# Designing a minibinder against a DUF7147 domain-containing protein

Our target is a DUF7147 domain-containing protein from Bacillales.

Target sequence: MIQRFIELGQGYGDLFELCELMKTNHNRIHHTFVFVSEKDGNKVASVAVALKPVGESKFMPIYICREGIPYNPEKQSKRFEIFENAVKERDQLLITLEVKHSSIYVDPTLYYQYLIGVLRLYHYIPYLH

Starting binder: NSATGKSWELNLFKKGGNYYVEFIARDESAPIPTKETHAIRFKEESRAKTAYAFVYDLLTLIKDPSRLEEIKSQFLDFKDDVEASQ

A model of the two together, with the target as the first chain:
């Protein structure tokens, strides 16, 4: 099994692409996530969609828009609402996890391995060993 | 943790011009104690330090040291993912 994040970007166009991915791949949605982190006292969100492997493929892609969405549960941003509504339209549960912000450490490749480890810990994706 | 007979440690060290993040699992709960050692090799100190910090954060999310096999799985999976990317 290969479990890998695929980063889309931090803009509105990237978010719309993620929402279109959910629409096109509706029957393959494994889980949808919000990763909440904090930088300089401000909470931000990453939004992600994990897809089931296709056929004999041992590949689980996790598409992500990383840390570009302000997060405030009392008053969510329009970008957050766009993602949240797309999740609800596909009858999915949105899983919210608190995680470290990527800027704490300078290597984004290792940051995604950290996020994979968090998902394994909570059993949203399987351990490989 | 002496109460369960299971413990782990995570070390960062330099050897032969390379940098290592080393995981050691000890299980003294059975009649024959076991020790497993696993390491990730890095060419650059900054990558090794970053990996140490992220792995430490991951492993300490599992508060109960009796879950040693799950803690080991976290390290081994991280190691495999990092080595596949190098």
């Amino acid at each position: 099994m290969i479990q890998r994040f695929i980063e889309l970007g931090q803009g509105y166009g990237d978010l719309f692409e993620l929402c279109e991915l959910m629409k096109t791949n509706h029957n393959r949605i494994h889980h949808t996530f919000v990763f909440v982190s904090e930088k300089d006292g401000n909470k931000v969100a990453s939004v992600a969609v994990a897809l089931k492997p296709v056929g004999e493929s041992k590949f689980m892609p996790i598409y992500i828009c990383r840390e570009g969405i302000p997060y405030n549960p009392e008053k969510q941003s329009k970008r957050f609402e766009i993602f949240e509504n797309a999740v609800k339209e596909r009858d999915q549960l949105l899983i919210t996890l608190e995680v470290k912000h990527s800027s704490i450490y300078v290597d984004p490749t290792l940051y995604y391995q950290y996020l994979i480890g968090v998902l394994r810990l909570y059993h949203y994706i399987p351990y490989l060993h | 943790n002496s109460a369960t007979g299971k413990s782990w440690e995570l070390n960062l060290f330099k050897k032969g011009g390379n940098y290592y993040v080393e995981f050691i699992a000890r299980d003294e709960s059975a009649p024959i104690p076991t020790k497993e050692t696993h390491a990730i090799r890095f060419k650059e100190e900054s990558r090794a330090k970053t990996a140490y910090a992220f792995v430490y954060d991951l492993l300490t999310l599992i508060k109960d040291p009796s879950r040693l096999e799950e803690i080991k799985s976290q390290f081994l999976d991280f190691k495999d993912d990092v080595e596949a990317s190098q």

All the structures and outcomes here are model predictions, and none has been checked by experiment.

## 1. R47T+L58I

Engineered into the starting design, our first incumbent, R47T+L58I is predicted to loosen binding greatly. Both mutations sit in the binder's first helix. There, R47 forms a salt bridge with the target's D107 and rests against its L110, while L58 lies against the target's Y114, G117 and V118. Threonine gives up the charge, and isoleucine moves a branch next to the backbone. The variant has no reliable bound structure, and we cannot say which change is responsible.

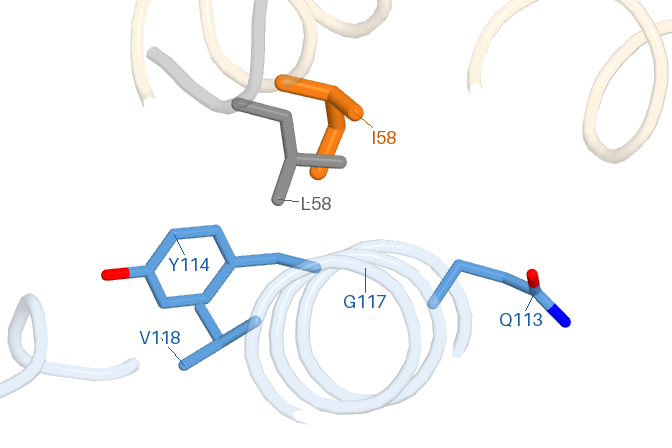
L58I near the target's Y114, G117 and V118, with the old side chain in gray, the new one in orange and target residues in blue. Each close-up shows one of several predicted models, with close polar atoms joined by dashes; a bond that most other predictions lack is treated as absent in the text.

## 2. F54Y+D77E

With the incumbent as the baseline, F54Y+D77E lowers predicted affinity. In the first helix, F54 sits among the target's Y105, L110, Y111 and Y114, and tyrosine keeps all but Y105. In the second helix, D77 hydrogen-bonds to the backbone of the target's L128 and H129. Glutamate retains the salt bridge to the target's R120 but loses those bonds, perhaps because it is too long. The binder's E70 and S73 also let go of the target's Y127.

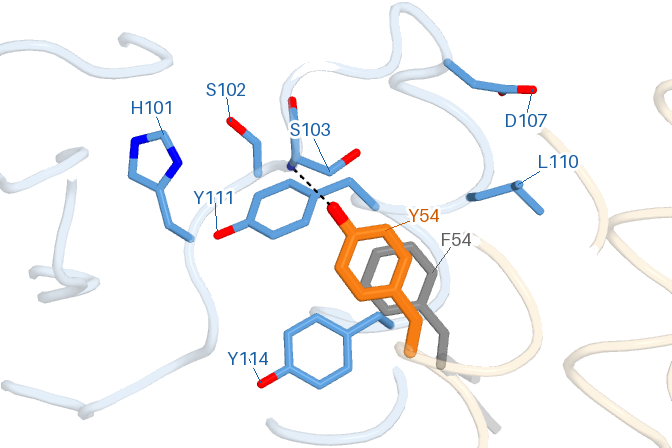
F54Y beside the target's L110, Y111 and Y114.

## 3. F54M+E70K

Computed scoring of F54M+E70K places it far below the incumbent. Methionine puts a flexible chain where a ring meets the target's tyrosines. Lysine reverses the charge at binder position 70, in the second helix, where glutamate hydrogen-bonds to the target's Y127. Either could do harm, but no dependable complex emerges for us to inspect.

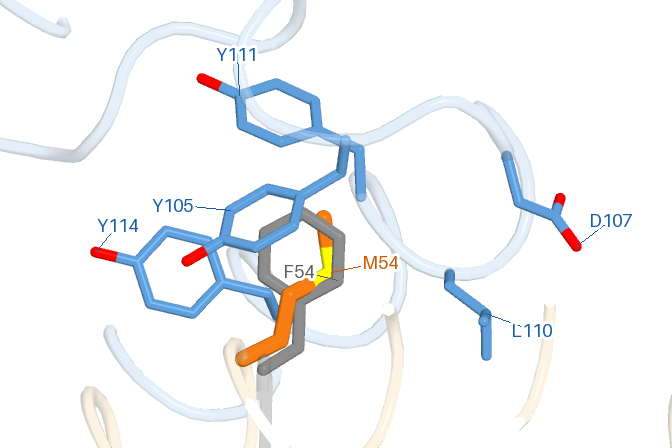
F54M with the target's Y105, L110, Y111 and Y114.

## 4. F54L+D80E

Should F54L+D80E be made, recognition of the target is expected to improve. Leucine still meets the target's Y105, L110 and Y114, though not Y111 in this model, so the patch seems not to require a ring. In the second helix, E80 keeps aspartate's hydrogen bond to the target's H129. The binder's D77 gains a bond to that histidine, while S73 loses one to its backbone. We cannot divide the credit, and both mutations enter the new incumbent.

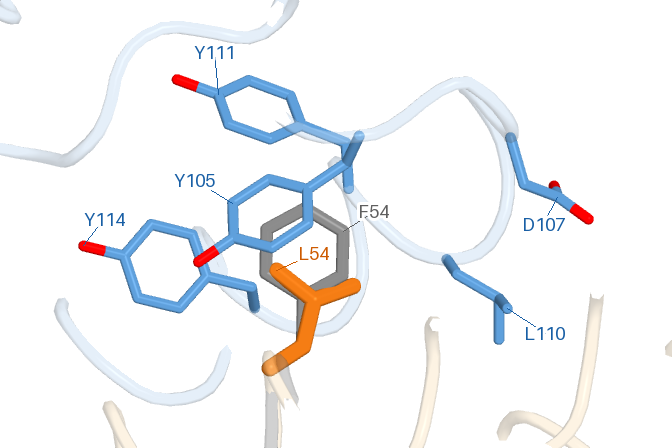
F54L among the target's Y105, L110, Y111 and Y114.

## 5. Q74L

Engineered into the incumbent, the Q74L mutation tightens predicted binding. Glutamine, in the second helix, hydrogen-bonds to the target's Y127 and the backbone of its G117. Leucine gives up those bonds and nestles against the target's L121 and Y127. Elsewhere, the binder's E80 picks up the target's L128, and F78 slips off its L110. Covering nonpolar surface here is plausibly worth more than polar bonds that must compete with water. We carry Q74L forward.

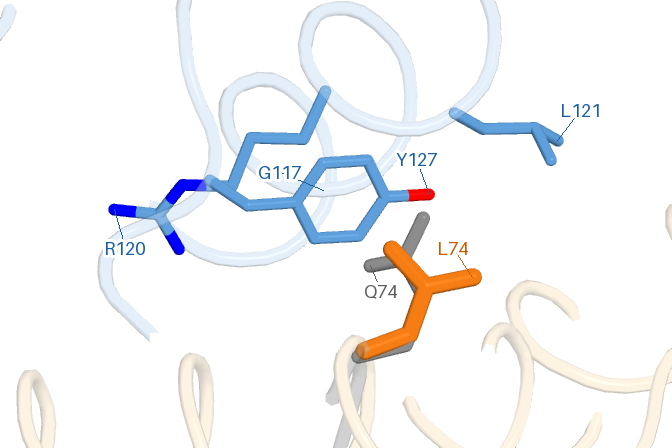
Q74L with the target's G117, R120, L121 and Y127.

## 6. D81H

With the incumbent as the baseline, D81H sharply lowers computed affinity. D81, late in the second helix, touches the target's Q113 and forms a salt bridge with its R120. Histidine still touches Q113, hydrogen-bonds to R120 and even reaches the target's L128. But it has no negative charge to offer the arginine, and that is the likeliest cost. The binder's E80 also stops resting against the target's H129.

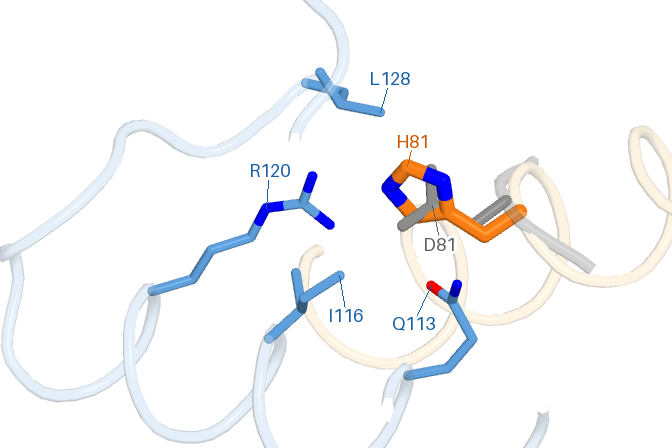
D81H near the target's Q113, R120 and L128.

## 7. D77S

Scoring of D77S in the model places it below the incumbent. Serine stays against the target's R120 and L128 and keeps the hydrogen bond to the L128 backbone. What disappears is the hold on the target's H129, both backbone and side chain, along with E80's packing there. A short hydroxyl apparently cannot replace a carboxylate that accepts hydrogen bonds from several directions.

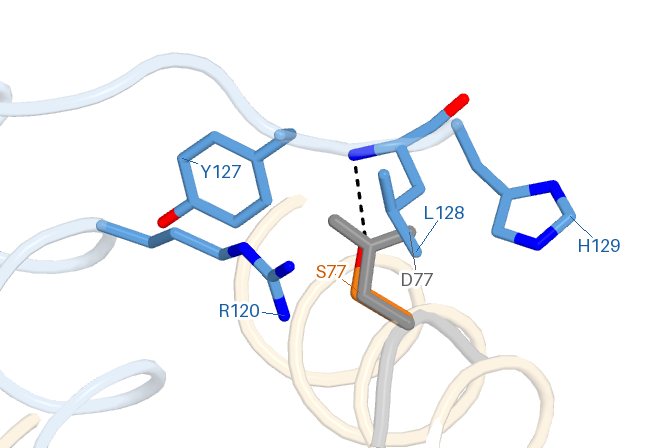
D77S beside the target's R120, Y127, L128 and H129.

## 8. L74I

Should L74I be made, recognition of the target is predicted to continue much as before. Isoleucine keeps the target's L121 and Y127 and adds its R120. The binder's D57 also reaches the target's K100, and E70 bonds to its H123, yet these extra contacts bring no clear gain. Either isomer seems to supply enough nonpolar bulk, and the incumbent keeps leucine.

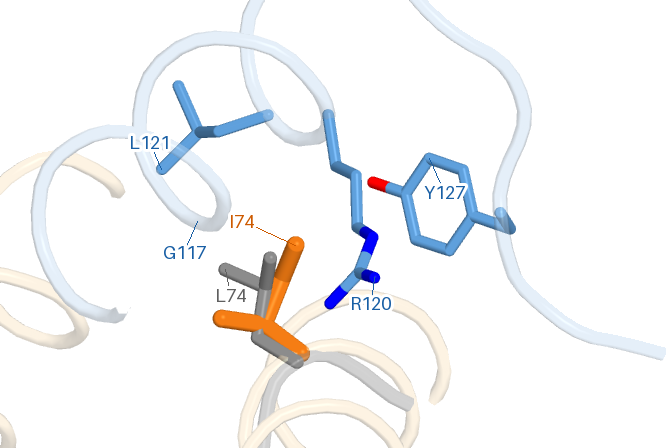
L74I with the target's G117, R120, L121 and Y127.

## 9. V55I+D57Q

Engineered into the incumbent, V55I+D57Q strengthens modelled binding. Both sit in the first helix, where position 55 makes no steady target contact with either side chain. At 57, aspartate's hydrogen bond to the target's Y105 gives way to glutamine lying against its K100 and Y114. The binder's F78 regains the target's L110, and D81 bonds to its Q113. Glutamine's longer reach may help, but we cannot exclude an indirect effect of I55. This pair joins the incumbent.

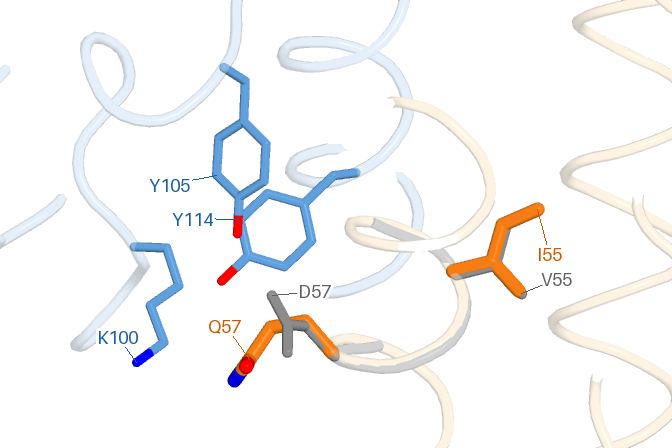
V55I+D57Q with the target's K100, Y105 and Y114.

## 10. L54Y+L61K

With the incumbent as the baseline, L54Y+L61K leaves predicted affinity about where it was. Tyrosine touches the target's Y105, L110, Y111 and Y114, as leucine does in the current incumbent. At the end of the first helix, lysine maintains leucine's contact with the target's L121, presumably through its hydrocarbon stem. Both positions look tolerant, although opposing effects could cancel. That points tentatively to D77E as the trouble in variant 2. The incumbent stands.

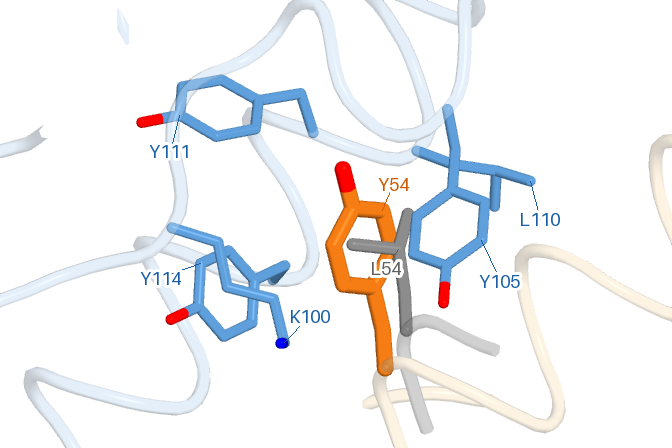
L54Y among the target's Y105, L110, Y111 and Y114.

## 11. D77S

Computed scoring of D77S, now on the background carrying I55 and Q57, places it below the incumbent. This time serine only grazes the target's R120, Y127 and L128, and aspartate's hydrogen bonds are all gone. The binder's E70 loses its bond to Y127, and E80 its packing against the target's H129. We can infer that D77 helps hold this whole target loop against the second helix.

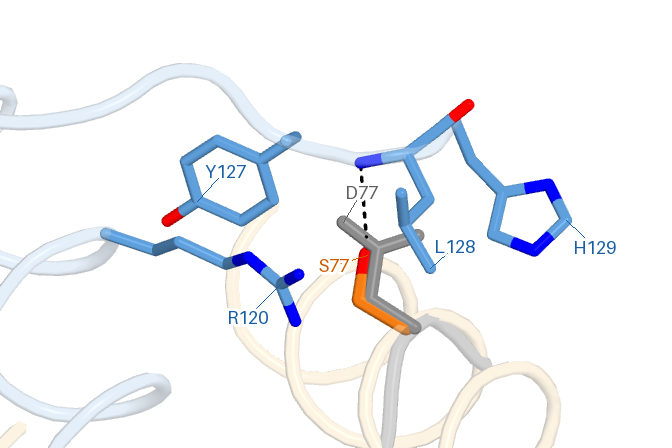
D77S near the target's R120, Y127, L128 and H129.

## 12. L58A+D77Q

Should L58A+D77Q be made, recognition of the target is expected to deteriorate severely. Alanine removes most of the side chain covering the target's G117 and V118, where the glycine leaves room for a bulky partner. Glutamine makes position 77 both longer and neutral. With each helix altered and no trustworthy bound structure, the two effects cannot be separated.

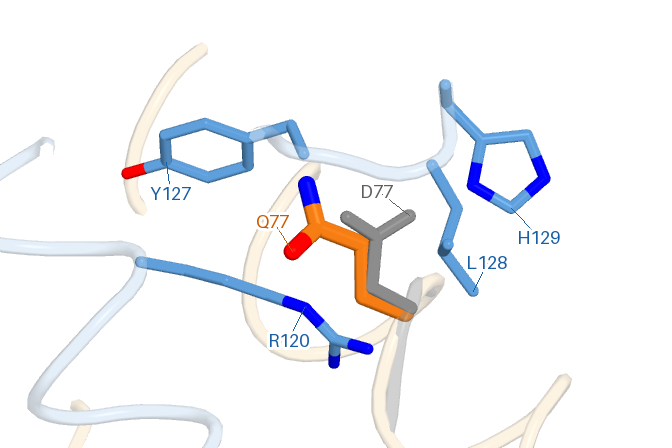
D77Q, with the variant overlaid on the earlier design's pose, beside the target's R120, Y127, L128 and H129.

## 13. N11R

Engineered into the incumbent, the N11R mutation roughly preserves predicted binding. We are now in the binder's first strand, where neither asparagine nor arginine makes steady contact with the target. The added charge appears to have no partner across the interface, and we keep asparagine.

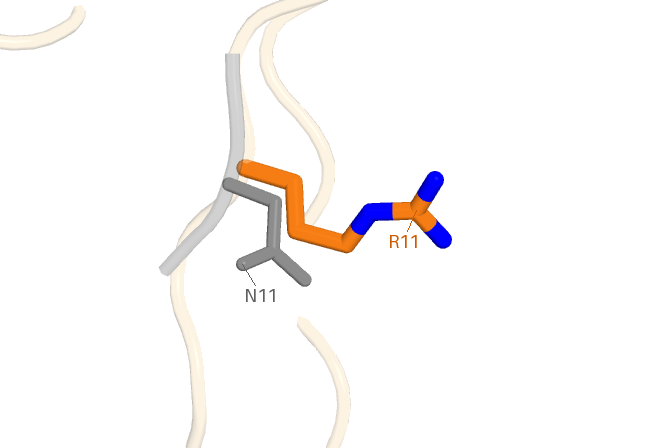
N11R, with no target residue close enough to be drawn.

## 14. D77L+F78M

With the incumbent as the baseline, D77L+F78M greatly lowers modelled affinity. Leucine's side chain cannot accept the hydrogen bonds that aspartate takes from the target's L128 and H129. Next door, methionine replaces a ring that rests on the target's L110 and Q113. The model finds no convincing way to dock this variant. The other results at 77 make leucine a suspect, but F78M is never tested alone.

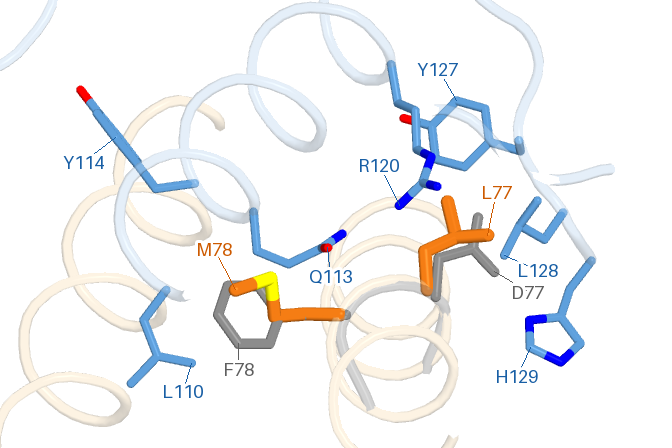
D77L+F78M, overlaid on the earlier design's pose, with the target's L110, Q113, R120, L128 and H129.

## 15. Q57D+L61H

Scoring of Q57D+L61H in the model places it below the incumbent. Aspartate keeps glutamine's contacts with the target's K100 and Y114, adding a salt bridge to the former and a hydrogen bond to the latter. Histidine still touches the target's L121. So the contacts do not explain the decline. Stripping water from these polar groups may cost more than their interactions return, but that is conjecture.

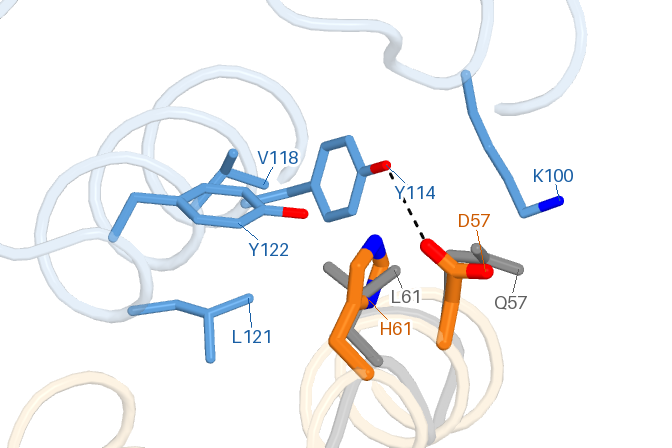
Q57D+L61H with the target's K100, Y114, V118 and L121.

## 16. S73D+D77S

Should S73D+D77S be made, recognition of the target is predicted to deteriorate. S73, in the second helix, rests on the target's Y127, whereas aspartate there finds no steady partner. Serine at 77 hydrogen-bonds to the target's R120 but releases its L128 and H129, and the binder's E70 and L74 lose their hold on Y127. Moving the carboxylate one helical turn earlier does not appear to replace it.

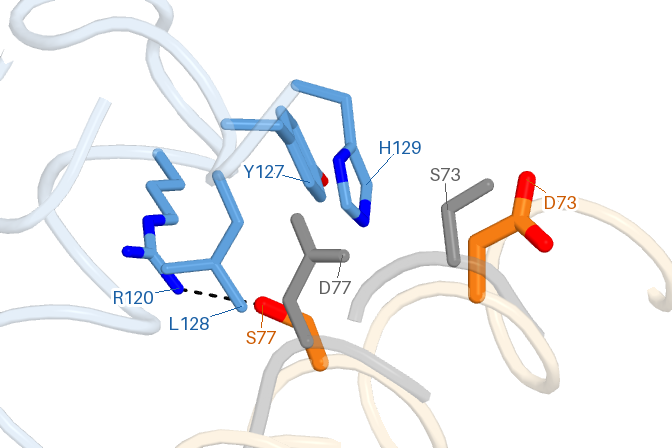
S73D+D77S near the target's R120, Y127, L128 and H129.

## 17. D77H

Engineered into the incumbent, the D77H mutation is computed to loosen binding drastically. Histidine merely brushes the target's R120 and L128 and makes none of aspartate's hydrogen bonds. The binder's E70, S73 and L74 all come away from the target's Y127. The penalty exceeds serine's, perhaps because the ring both removes the carboxylate and gets in the way of the target's loop.

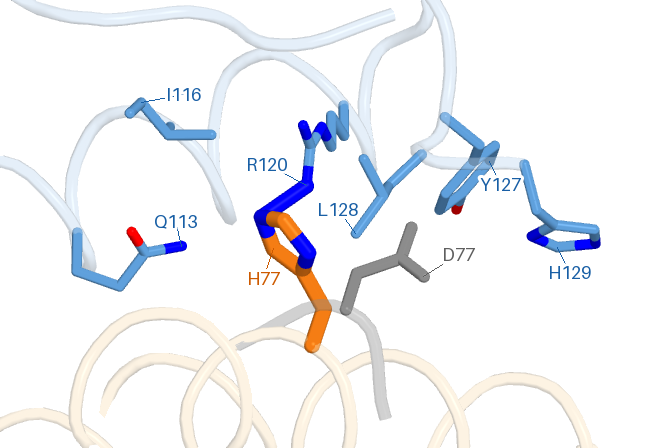
D77H beside the target's R120, Y127, L128 and H129.

## 18. L74V

With the incumbent as the baseline, L74V reduces expected affinity. Valine keeps the target's Y127 but no longer reaches its L121, and the binder's Q57 loses the target's Y114. Isoleucine branches at the same carbon and is tolerated, so size is the likelier problem. Notice that glutamine, which also misses L121, likewise trails leucine here.

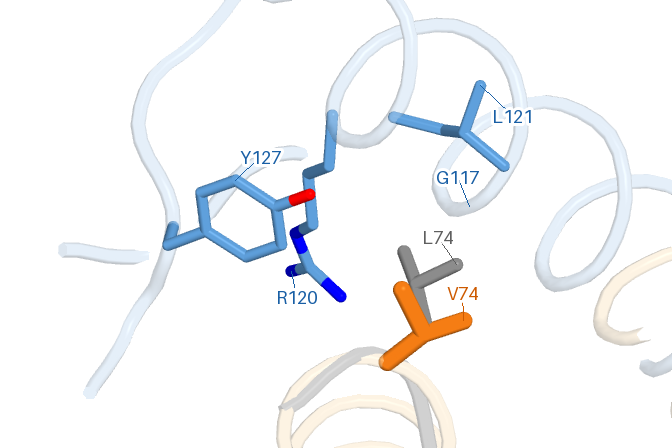
L74V with the target's G117, R120, L121 and Y127.

## 19. D77H+D81N

Computed scoring of D77H+D81N places it far below the incumbent. Histidine again makes only glancing contact, here with the target's R120, Y127 and L128. Asparagine at 81 keeps the hydrogen bond to the target's Q113 but, being neutral, forfeits the salt bridge to R120. Since D77H alone produces a large drop, we cannot tell how much D81N adds.

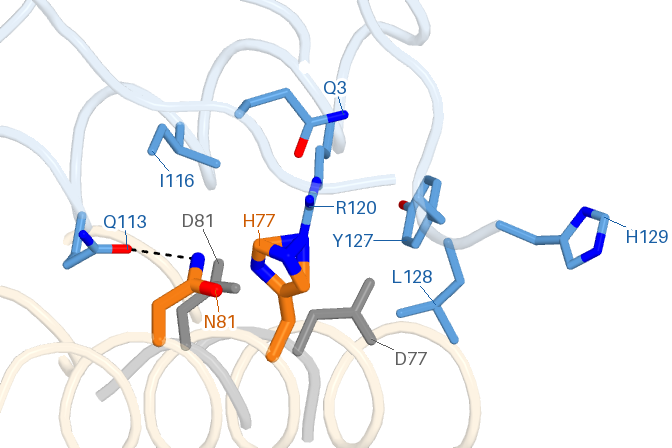
D77H+D81N near the target's Q113, R120, Y127, L128 and H129.

## What this target wants from a binder

Our best design is variant 9, which carries F54L, V55I, D57Q, Q74L and D80E. It is predicted to bind far better than the starting design, with a confidently modelled interface.

Final binder: NSATGKSWELNLFKKGGNYYVEFIARDESAPIPTKETHAIRFKEESRAKTAYALIYQLLTLIKDPSRLEEIKSLFLDFKEDVEASQ

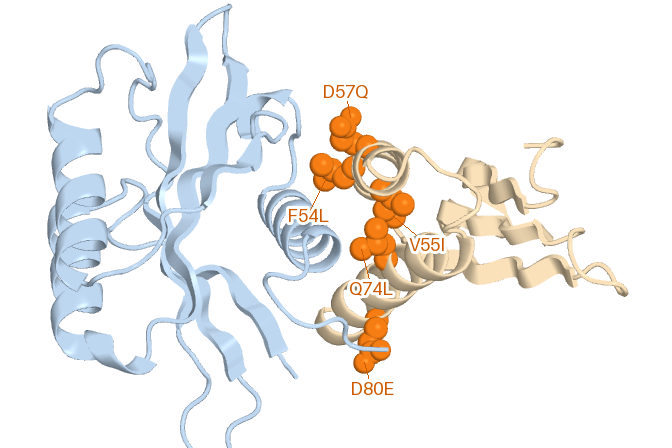
The final complex, with the target in pale blue, the binder in pale orange and the side chains that differ from the start as orange spheres.

The predictions favor a binder whose two helices cover the target's nonpolar surface from Y105 to L121, with acidic side chains securing its R120 and the loop from Y127 to H129. The clearest preferences lie in the second helix. Position 77 favors aspartate, which bonds to the backbone of that loop, and every variant that replaces it does worse. Position 81 favors a negative charge facing R120. Position 74 favors leucine or isoleucine, nonpolar and long enough to touch both L121 and Y127.

In the first helix, the evidence comes from paired mutations and is less certain. The best design places leucine at 54 among the target's tyrosines, glutamine at 57 against K100 and Y114, and leucine at 61 against L121, though tyrosine at 54 and lysine at 61 are tolerated together. I55 and, in the second helix, E80 arrive with improvements but are never isolated. The binder's R47, L58, E70 and F78 are prudent to keep, since each is changed only in pairs that fare very poorly.

The predictions argue against replacing D77, putting histidine at 81 or shrinking 74 to valine. They also warn us against trusting a hydrogen bond or salt bridge on sight: this interface improves when Q74 gives up its polar bonds, and declines in a variant that gains new ones at 57.